A minibinder against ATP synthase subunit epsilon

The target is ATP synthase subunit epsilon from Actinobaculum, or possibly one domain of it: MIHVDIVSQAGRMWEGTAESVVVTTETGETGILKNHQPLLALLVAGQVRVTDLDGTKHVFDCGEGFVTVDDNQVIIAVDAAHEVASSAA

The starting design is a helical minibinder of 82 residues: DDDDTDDTEKTIQEIIRKIAKFLRAILSGDVDPEEELEDFLENFGELFEKAKGNEELRRILQRAFEKFMRIILAIFRASKED

Co-folded model of the target and the binder:
């Protein structure tokens, strides 16, 4: 489907295959699905929500950054990322 | 033998692809960041030129470049650029 990388100055914070990912841009939340055209967009501080192929949702609090989309590969580069909705809770 | 229709939209998409691949390479640590950064800056400049006439795209590129440089330069400095 799509491959998602969430990265920061500390390295790769999350990597996986997803059905969709929702990011927060300057104009609002934007959803990215398979076969999305190439994209370069700015992210504001907010959540990144990844829905993996099993339907499991991974939610991250992220700082400012940007997202690139190409060939079903999504790279979210932010100054900080931390998972909020842990399965352990 | 490339005509004008092939030069604008496809070139913009190709440059975005190169930027995305550069980001992946830098973060994986598999490449020389100095050499890849120079190539990235050339591609970004070309993309900005190719976006002449697409005002919305040019605004996005300009803002993305500013944030990209802040984040990527911080990563370079943290990884031993200083």
């Amino acid at each position: 489907m799509i491959h998602v990388d969430i990265v920061s100055q500390a390295g790769r914070m999350w990597e996986g295959t997803a059905e969709s990912v929702v990011v927060t841009t300057e104009t609002g939340e934007t959803g990215i699905l398979k076969n999305h055209q190439p994209l370069l967009a700015l992210l504001v501080a907010g959540q990144v929500r990844v829905t993996d192929l099993d339907g499991t949702k991974h939610v991250f609090d992220c700082g400012e950054g940007f997202v690139t989309v190409d060939d079903n590969q999504v790279i979210i580069a932010v100054d900080a990322a931390h998972e909020v909705a842990s399965s352990a809770a | 033998d490339d005509d004008d229709t092939d030069d604008t939209e496809k070139t913009i998409q190709e440059i975005i692809r190169k930027i995305a691949k550069f980001l992946r390479a830098i973060l994986s640590g598999d490449v020389d960041p100095e050499e890849e950064l120079e190539d990235f800056l050339e591609n970004f400049g070309e993309l900005f030129e190719k976006a002449k006439g697409n005002e919305e795209l040019r605004r996005i590129l300009q803002r993305a470049f500013e944030k990209f440089m802040r984040i990527i330069l911080a990563i370079f400095r943290a990884s031993k650029e200083d």

The site is a stretch of β-strands and adjoining loops. The target presents hydrophobic side chains there, including V7, L39, L42, F66 and V78, along with the acidic E26, E64 and D70. The binder meets them with its first and third helices. All structures here are models, and every binding outcome is predicted from them rather than measured. The best design so far, initially the starting design, is called the incumbent.

Trial 1 makes K21R and L27F in helix 1. K21 only grazes target D70, while L27 rests on target V7. The variant looks, by prediction, like neither a better nor a worse binder than the incumbent, and is set aside. R21 stays as marginal as the lysine. F27 keeps target V7, reaches target I75 and A77, and makes a backbone hydrogen bond to target R12. There seems to be room for a ring here, but more contact need not mean more affinity.

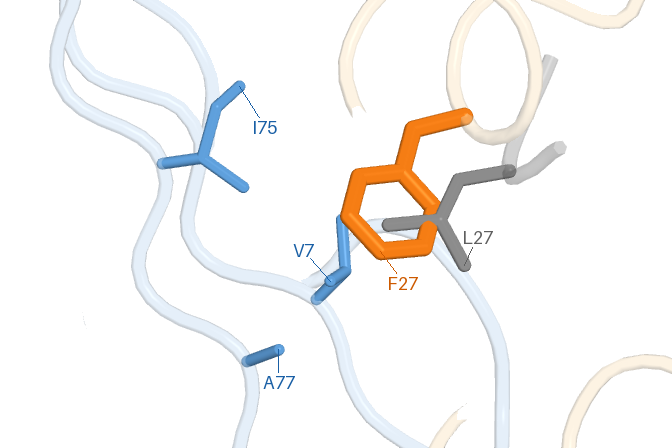
L27F beside target V7, I75 and A77, with the old side chain gray, the new one orange and target residues blue. In every panel, a dashed line is a polar contact in that particular model; the text counts only contacts that most of the models share.

Trial 2 combines R17N in helix 1 with A74S in helix 3. R17 forms a salt bridge with target D70, and A74 lies against target Q9. It would seem that the pair leaves predicted affinity lower, and both are discarded. The variant finds no reliable placement on the target, so its contacts are unknown. Asparagine is too short and neutral to replace the arginine's ion pair, and serine adds a hydroxyl where space may be tight. Either could be responsible.

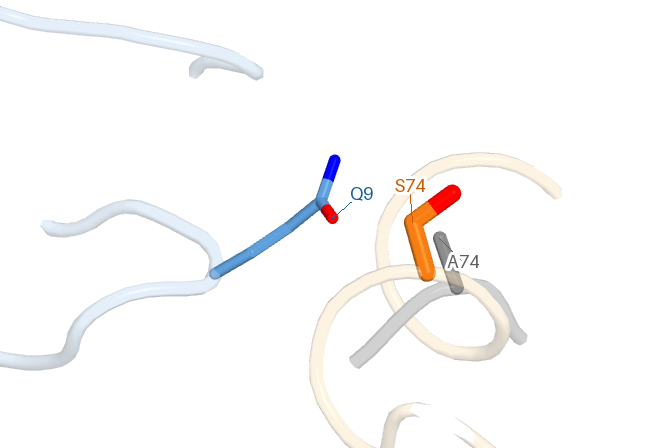
A74S near target Q9, with the variant laid onto the earlier design's pose.

Trial 3 introduces A20L in helix 1 and I75P in helix 3. A20 sits against target D70, and the binder's I75 just brushes target S8. For this variant, computed affinity declines, and the incumbent stays. No binding mode emerges with confidence. Leucine may crowd a carboxylate that alanine fits beside, while proline, lacking an amide hydrogen, may disrupt the helix.

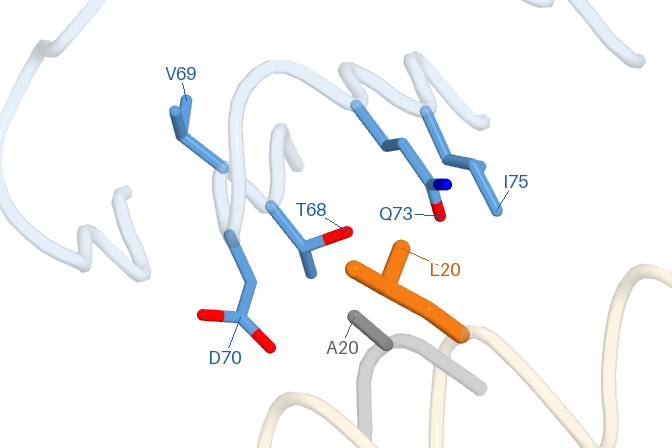
A20L among target T68, V69, D70, Q73 and I75.

Trial 4 makes a single mutation, I16M, at a helix 1 residue that nestles against target P38 and L39. Carrying it, the binder is predicted to be impaired in binding, and isoleucine is retained. The model cannot settle on a pose. Since both side chains are hydrophobic and similar in volume, the likely issue is shape: compact, β-branched isoleucine may fit this patch better than a long, flexible methionine.

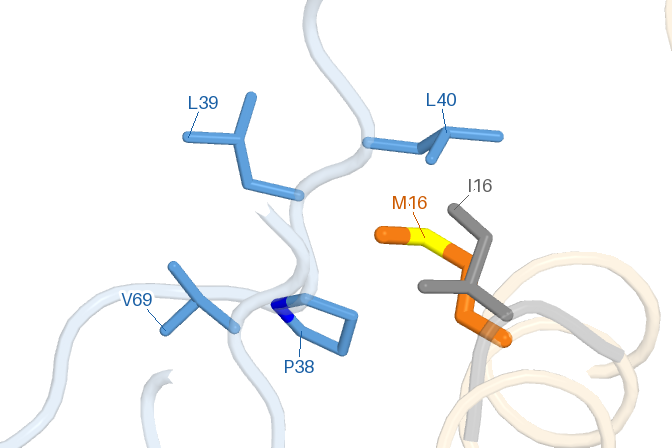
I16M near target P38, L39, L40 and V69, with the variant superposed on the earlier design's pose.

Trial 5 pairs R17N with A64F in helix 3. R17 supplies the salt bridge to target D70, and A64 lightly touches target L40 and L42. Built from the incumbent, the variant is the weaker binder by prediction and is dropped. Its placement is uncertain. A phenyl ring may not fit where a methyl group already reaches the target. Both variants containing R17N fare poorly, which casts suspicion on that mutation, though neither isolates it.

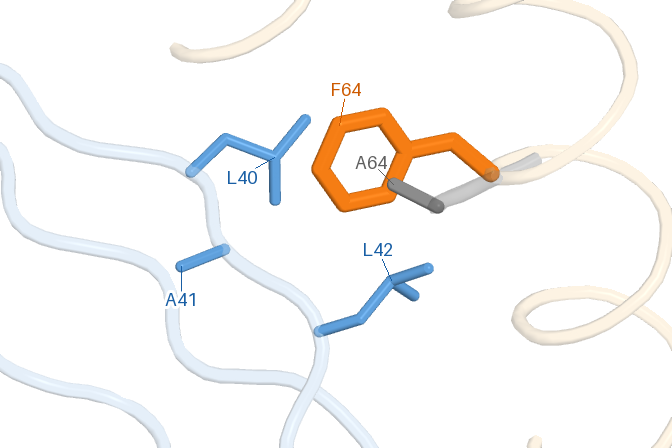
A64F facing target L40, A41 and L42.

Trial 6 makes L23R in helix 1 and R63H in helix 3. L23 covers target F66 and T68, while R63 lies on target L42 and pairs with target E26. Checked in silico, the combination looks like a downgrade and is not kept. No dependable complex is obtained. Arginine at 23 would bring a charge onto a largely nonpolar surface, and the shorter, mostly neutral histidine at 63 would probably give up the salt bridge.

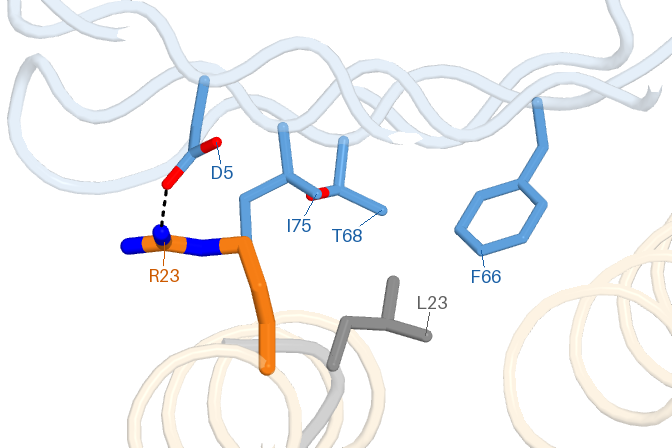
L23R with target D5, F66, T68 and I75.

Trial 7 changes two helix 1 residues, through Q13V and I16W. Both originals touch target P38, and I16 also touches target L39. The variant looks like a worse binder in the prediction, so the incumbent stands. Its pose is again unresolved. Tryptophan may be too bulky for position 16, consistent with the shape preference that methionine suggests, but valine's share of the loss is unknown.

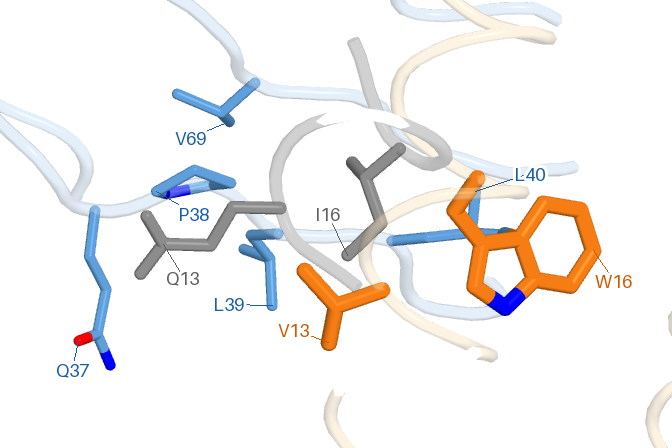
I16W and Q13V beside target Q37, P38, L39, L40 and V69.

Trial 8 makes A74G alone, removing the methyl group that meets target Q9. It would seem that this leaves modelled affinity higher, and the variant becomes the incumbent. G74 has only faint contact with target Q9, while the neighboring binder residue I75 now packs against target V7. Glycine usually costs helix stability, but here it may let helix 3 seat more comfortably. A shortage of space would also fit the result for the serine-containing variant.

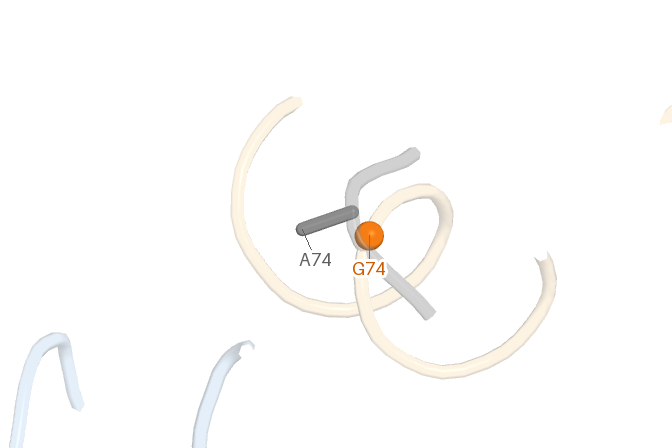
A74G, with the old binder laid onto the new pose and no target residue close enough to draw.

Trial 9 combines T8A in helix 1 with R70K in helix 3. T8 has no lasting contact with the target, and R70 skims target Q9. Predicted affinity holds steady, and neither mutation is adopted. A8 remains clear of the target, while K70 lies more fully on target Q9. Elsewhere, binder Q13 gains packing on target P38, and binder K67 trades packing on target L42 for E64. Keeping a long, positive side chain at 70 probably changes little.

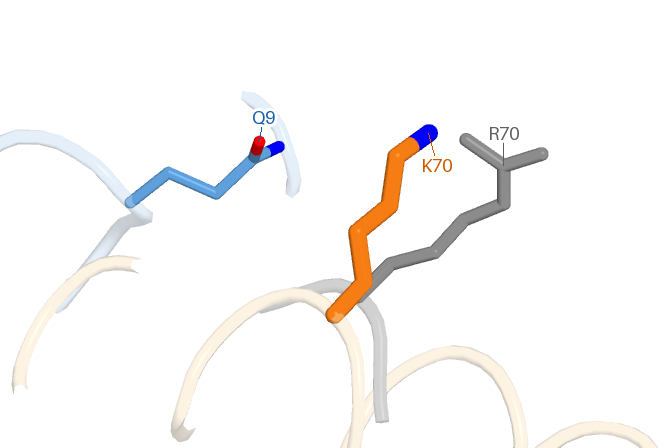
R70K next to target Q9.

Trial 10 makes F68R and I71F in helix 3. F68 rests on target F66, and I71 on target S8, A77 and V78. Carrying both, the binder is computed to be impaired relative to the incumbent, and they are rejected. R68 still touches target F66. F71 keeps target A77 and V78 but exchanges S8 for Q9 and D79, and binder K67 loses target G65. A charge against the aromatic ring may be costly, or the larger residue at 71 may displace the helix.

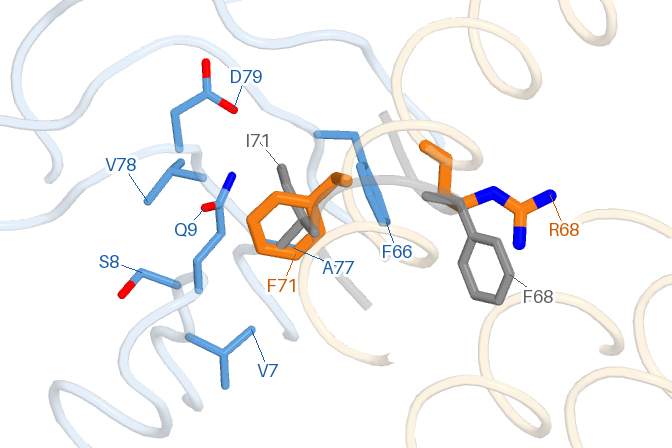
I71F and F68R with target V7, S8, Q9, F66, A77, V78 and D79.

Trial 11 introduces Q13R and K67H. Q13 only brushes target Q37 and P38. K67 lies across target L42, G65 and F66 and forms a salt bridge with target E64. The variant is predicted to be the stronger binder and replaces the incumbent. R13 packs on target P38 and forms a salt bridge with target D70. H67 gives up its predecessor's ion pair, but covers target E64, G65 and F66 and hydrogen-bonds to target D79.

Helix 1 also rearranges its contacts. Binder I16, I19 and L27 gain target T68, F66 and G11 respectively, while binder R17 loses packing on target P38 and D70, and A20 on D70. The new polar partners for two target aspartates plausibly explain the gain, though the credit cannot be divided.

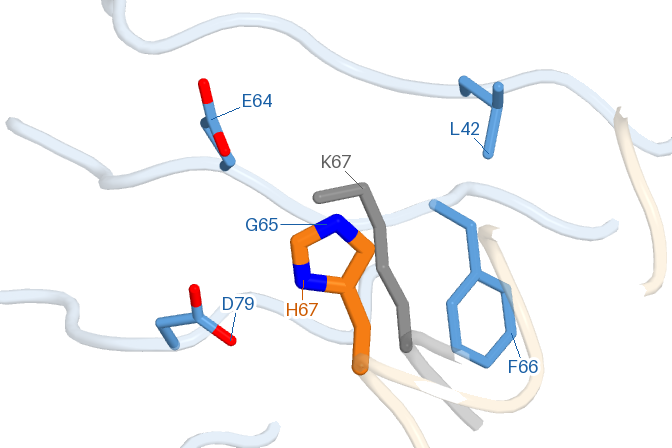
K67H among target L42, E64, G65, F66 and D79.

Trial 12 makes L61M and I72V in helix 3. L61 has glancing contact with target L40, and I72 has no steady partner on the target. Checked in silico, the pair looks like an upgrade, and both are carried forward. M61 still only grazes target L40, and V72 stays out of contact. The contacts do not explain the result, which might arise from packing within the binder.

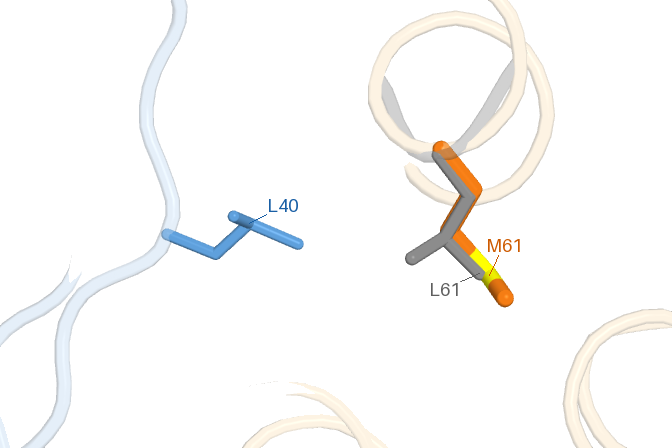
L61M near target L40.

Trial 13 combines K50E in helix 2 with H67R. K50 is off the interface, while H67 covers target E64, G65 and F66 and hydrogen-bonds to target D79. The modelled variant looks neither better nor worse, and the incumbent remains. E50 makes no steady contact. R67 loses target F66 and D79 but gains packing on L42, a salt bridge with E64 and hydrogen bonds to the backbone of L43 and G65. Binder I71 and I75 gain target Q9, whereas binder I16 loses packing on target L40, and R70 on Q9 and D79. The gains and losses may roughly cancel.

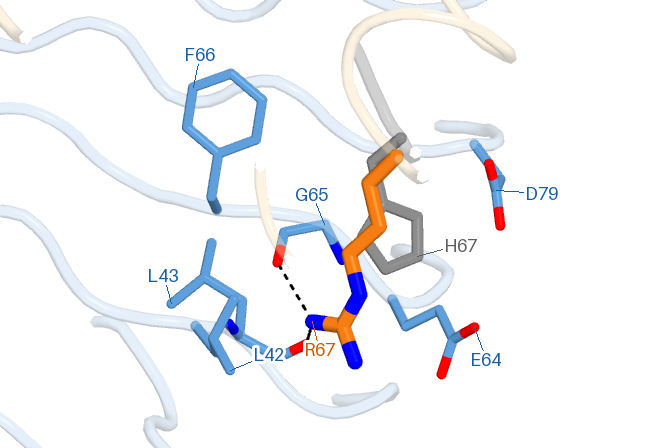
H67R with target L42, L43, E64, G65, F66 and D79.

Trial 14 makes Q62L and F68L in helix 3. Q62 does not engage the target, and F68 lies against target F66. It would seem that the pair raises predicted affinity, and this variant becomes the incumbent. L62 also stays off the target, and L68 keeps the contact with target F66, so the contacts leave the gain unexplained. Together with the arginine-containing variant, the result suggests that position 68 suits a nonpolar side chain but needs no ring.

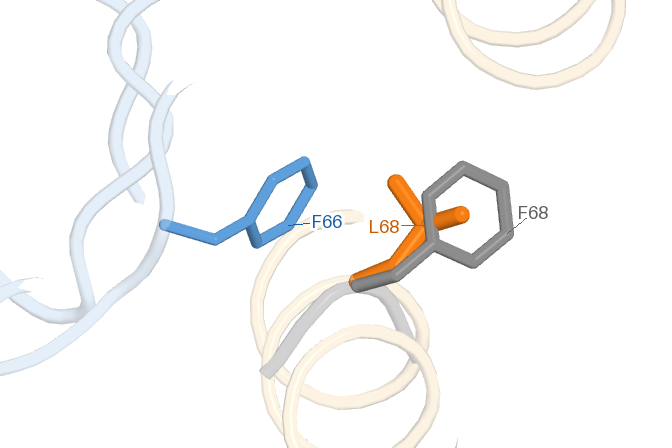
F68L against target F66.

Trial 15 pairs K50E with A78K, near the end of helix 3. Neither original residue makes steady contact with the target. Computed affinity holds steady, and both mutations are left behind. E50 remains away from the interface, and K78 reaches target A10. A flexible side chain touching the rim probably buries too little surface to matter.

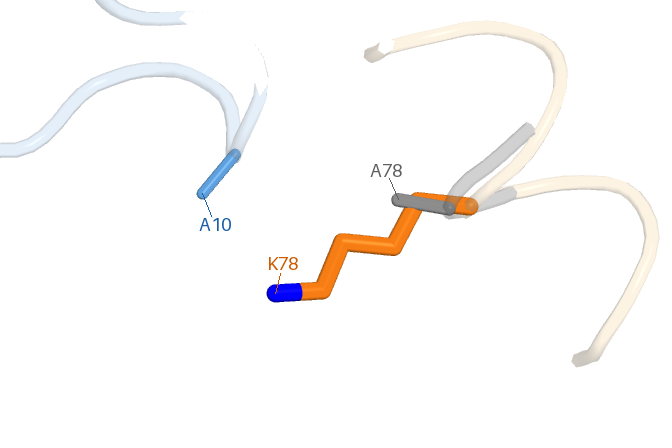
A78K beside target A10.

Trial 16 combines E35Q in helix 2 with A78K, again replacing residues that lack a regular target partner. Carrying these, the binder is unchanged in predicted binding, and the incumbent is kept. Q35 stays off the target. K78 touches target A10 and hydrogen-bonds to its backbone, while binder I16 loses target L40 and binder R70 loses target Q9. An exposed hydrogen bond competes with water and may offer little net gain.

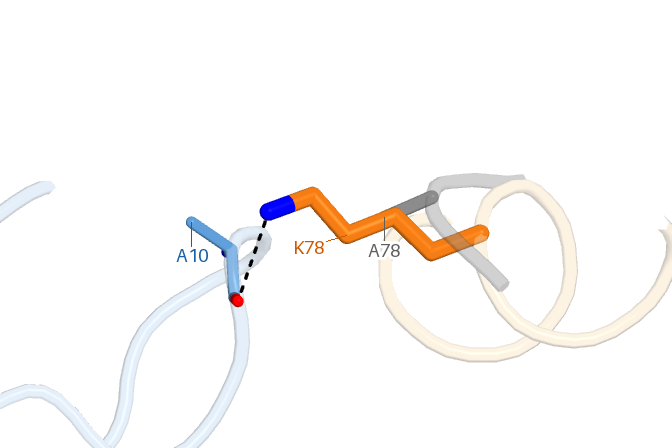
A78K and target A10.

The best design overall comes from trial 14 and carries Q13R, L61M, Q62L, K67H, F68L, I72V and A74G. It is predicted to bind far better than the starting design, with a confidently modelled interface: DDDDTDDTEKTIREIIRKIAKFLRAILSGDVDPEEELEDFLENFGELFEKAKGNEELRRIMLRAFEHLMRIVLGIFRASKED

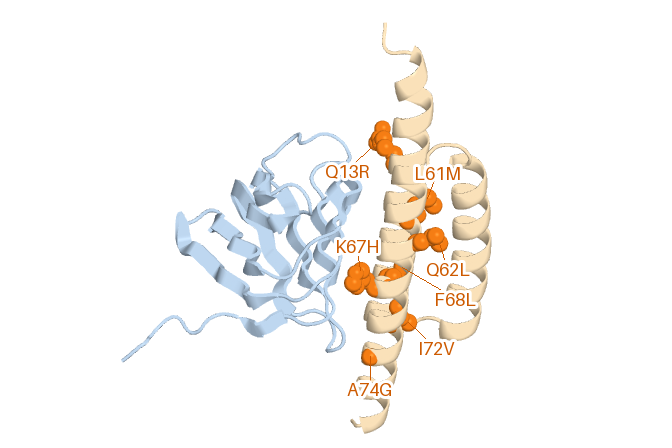
The whole final complex, with the target pale blue, the binder pale orange and side chains that differ from the start as orange spheres.

The predictions favor a closely fitted hydrophobic center bordered by basic and hydrogen-bonding side chains. On helix 1, isoleucine is preferred at 16, against target P38, L39 and L40, with I19 on target F66 and L27 on target V7. On helix 3, I60 covers target L40 and L42, A64 and L68 meet target F66, and I71 meets target A77 and V78. Glycine is favored over alanine at 74.

Around that center, the modelled interface answers the target's acids: binder R13 and R17 pair with target D70, R59 with target E26, and R70 with target D79. Position 67 appears to accept histidine or arginine, which use different polar partners. Binder E56 remains close to the like charge of target E26, an untested liability.

The clearest thing to avoid is methionine at 16. On the weaker evidence of paired mutations, the predictions also discourage bulk at 16, 20, 64 and 71, charge at 23 and 68, proline at 75, serine at 74, and loss of the arginines at 17 and 63. Extra rim contacts from positions 27 and 78 bring no predicted benefit in the combinations tried.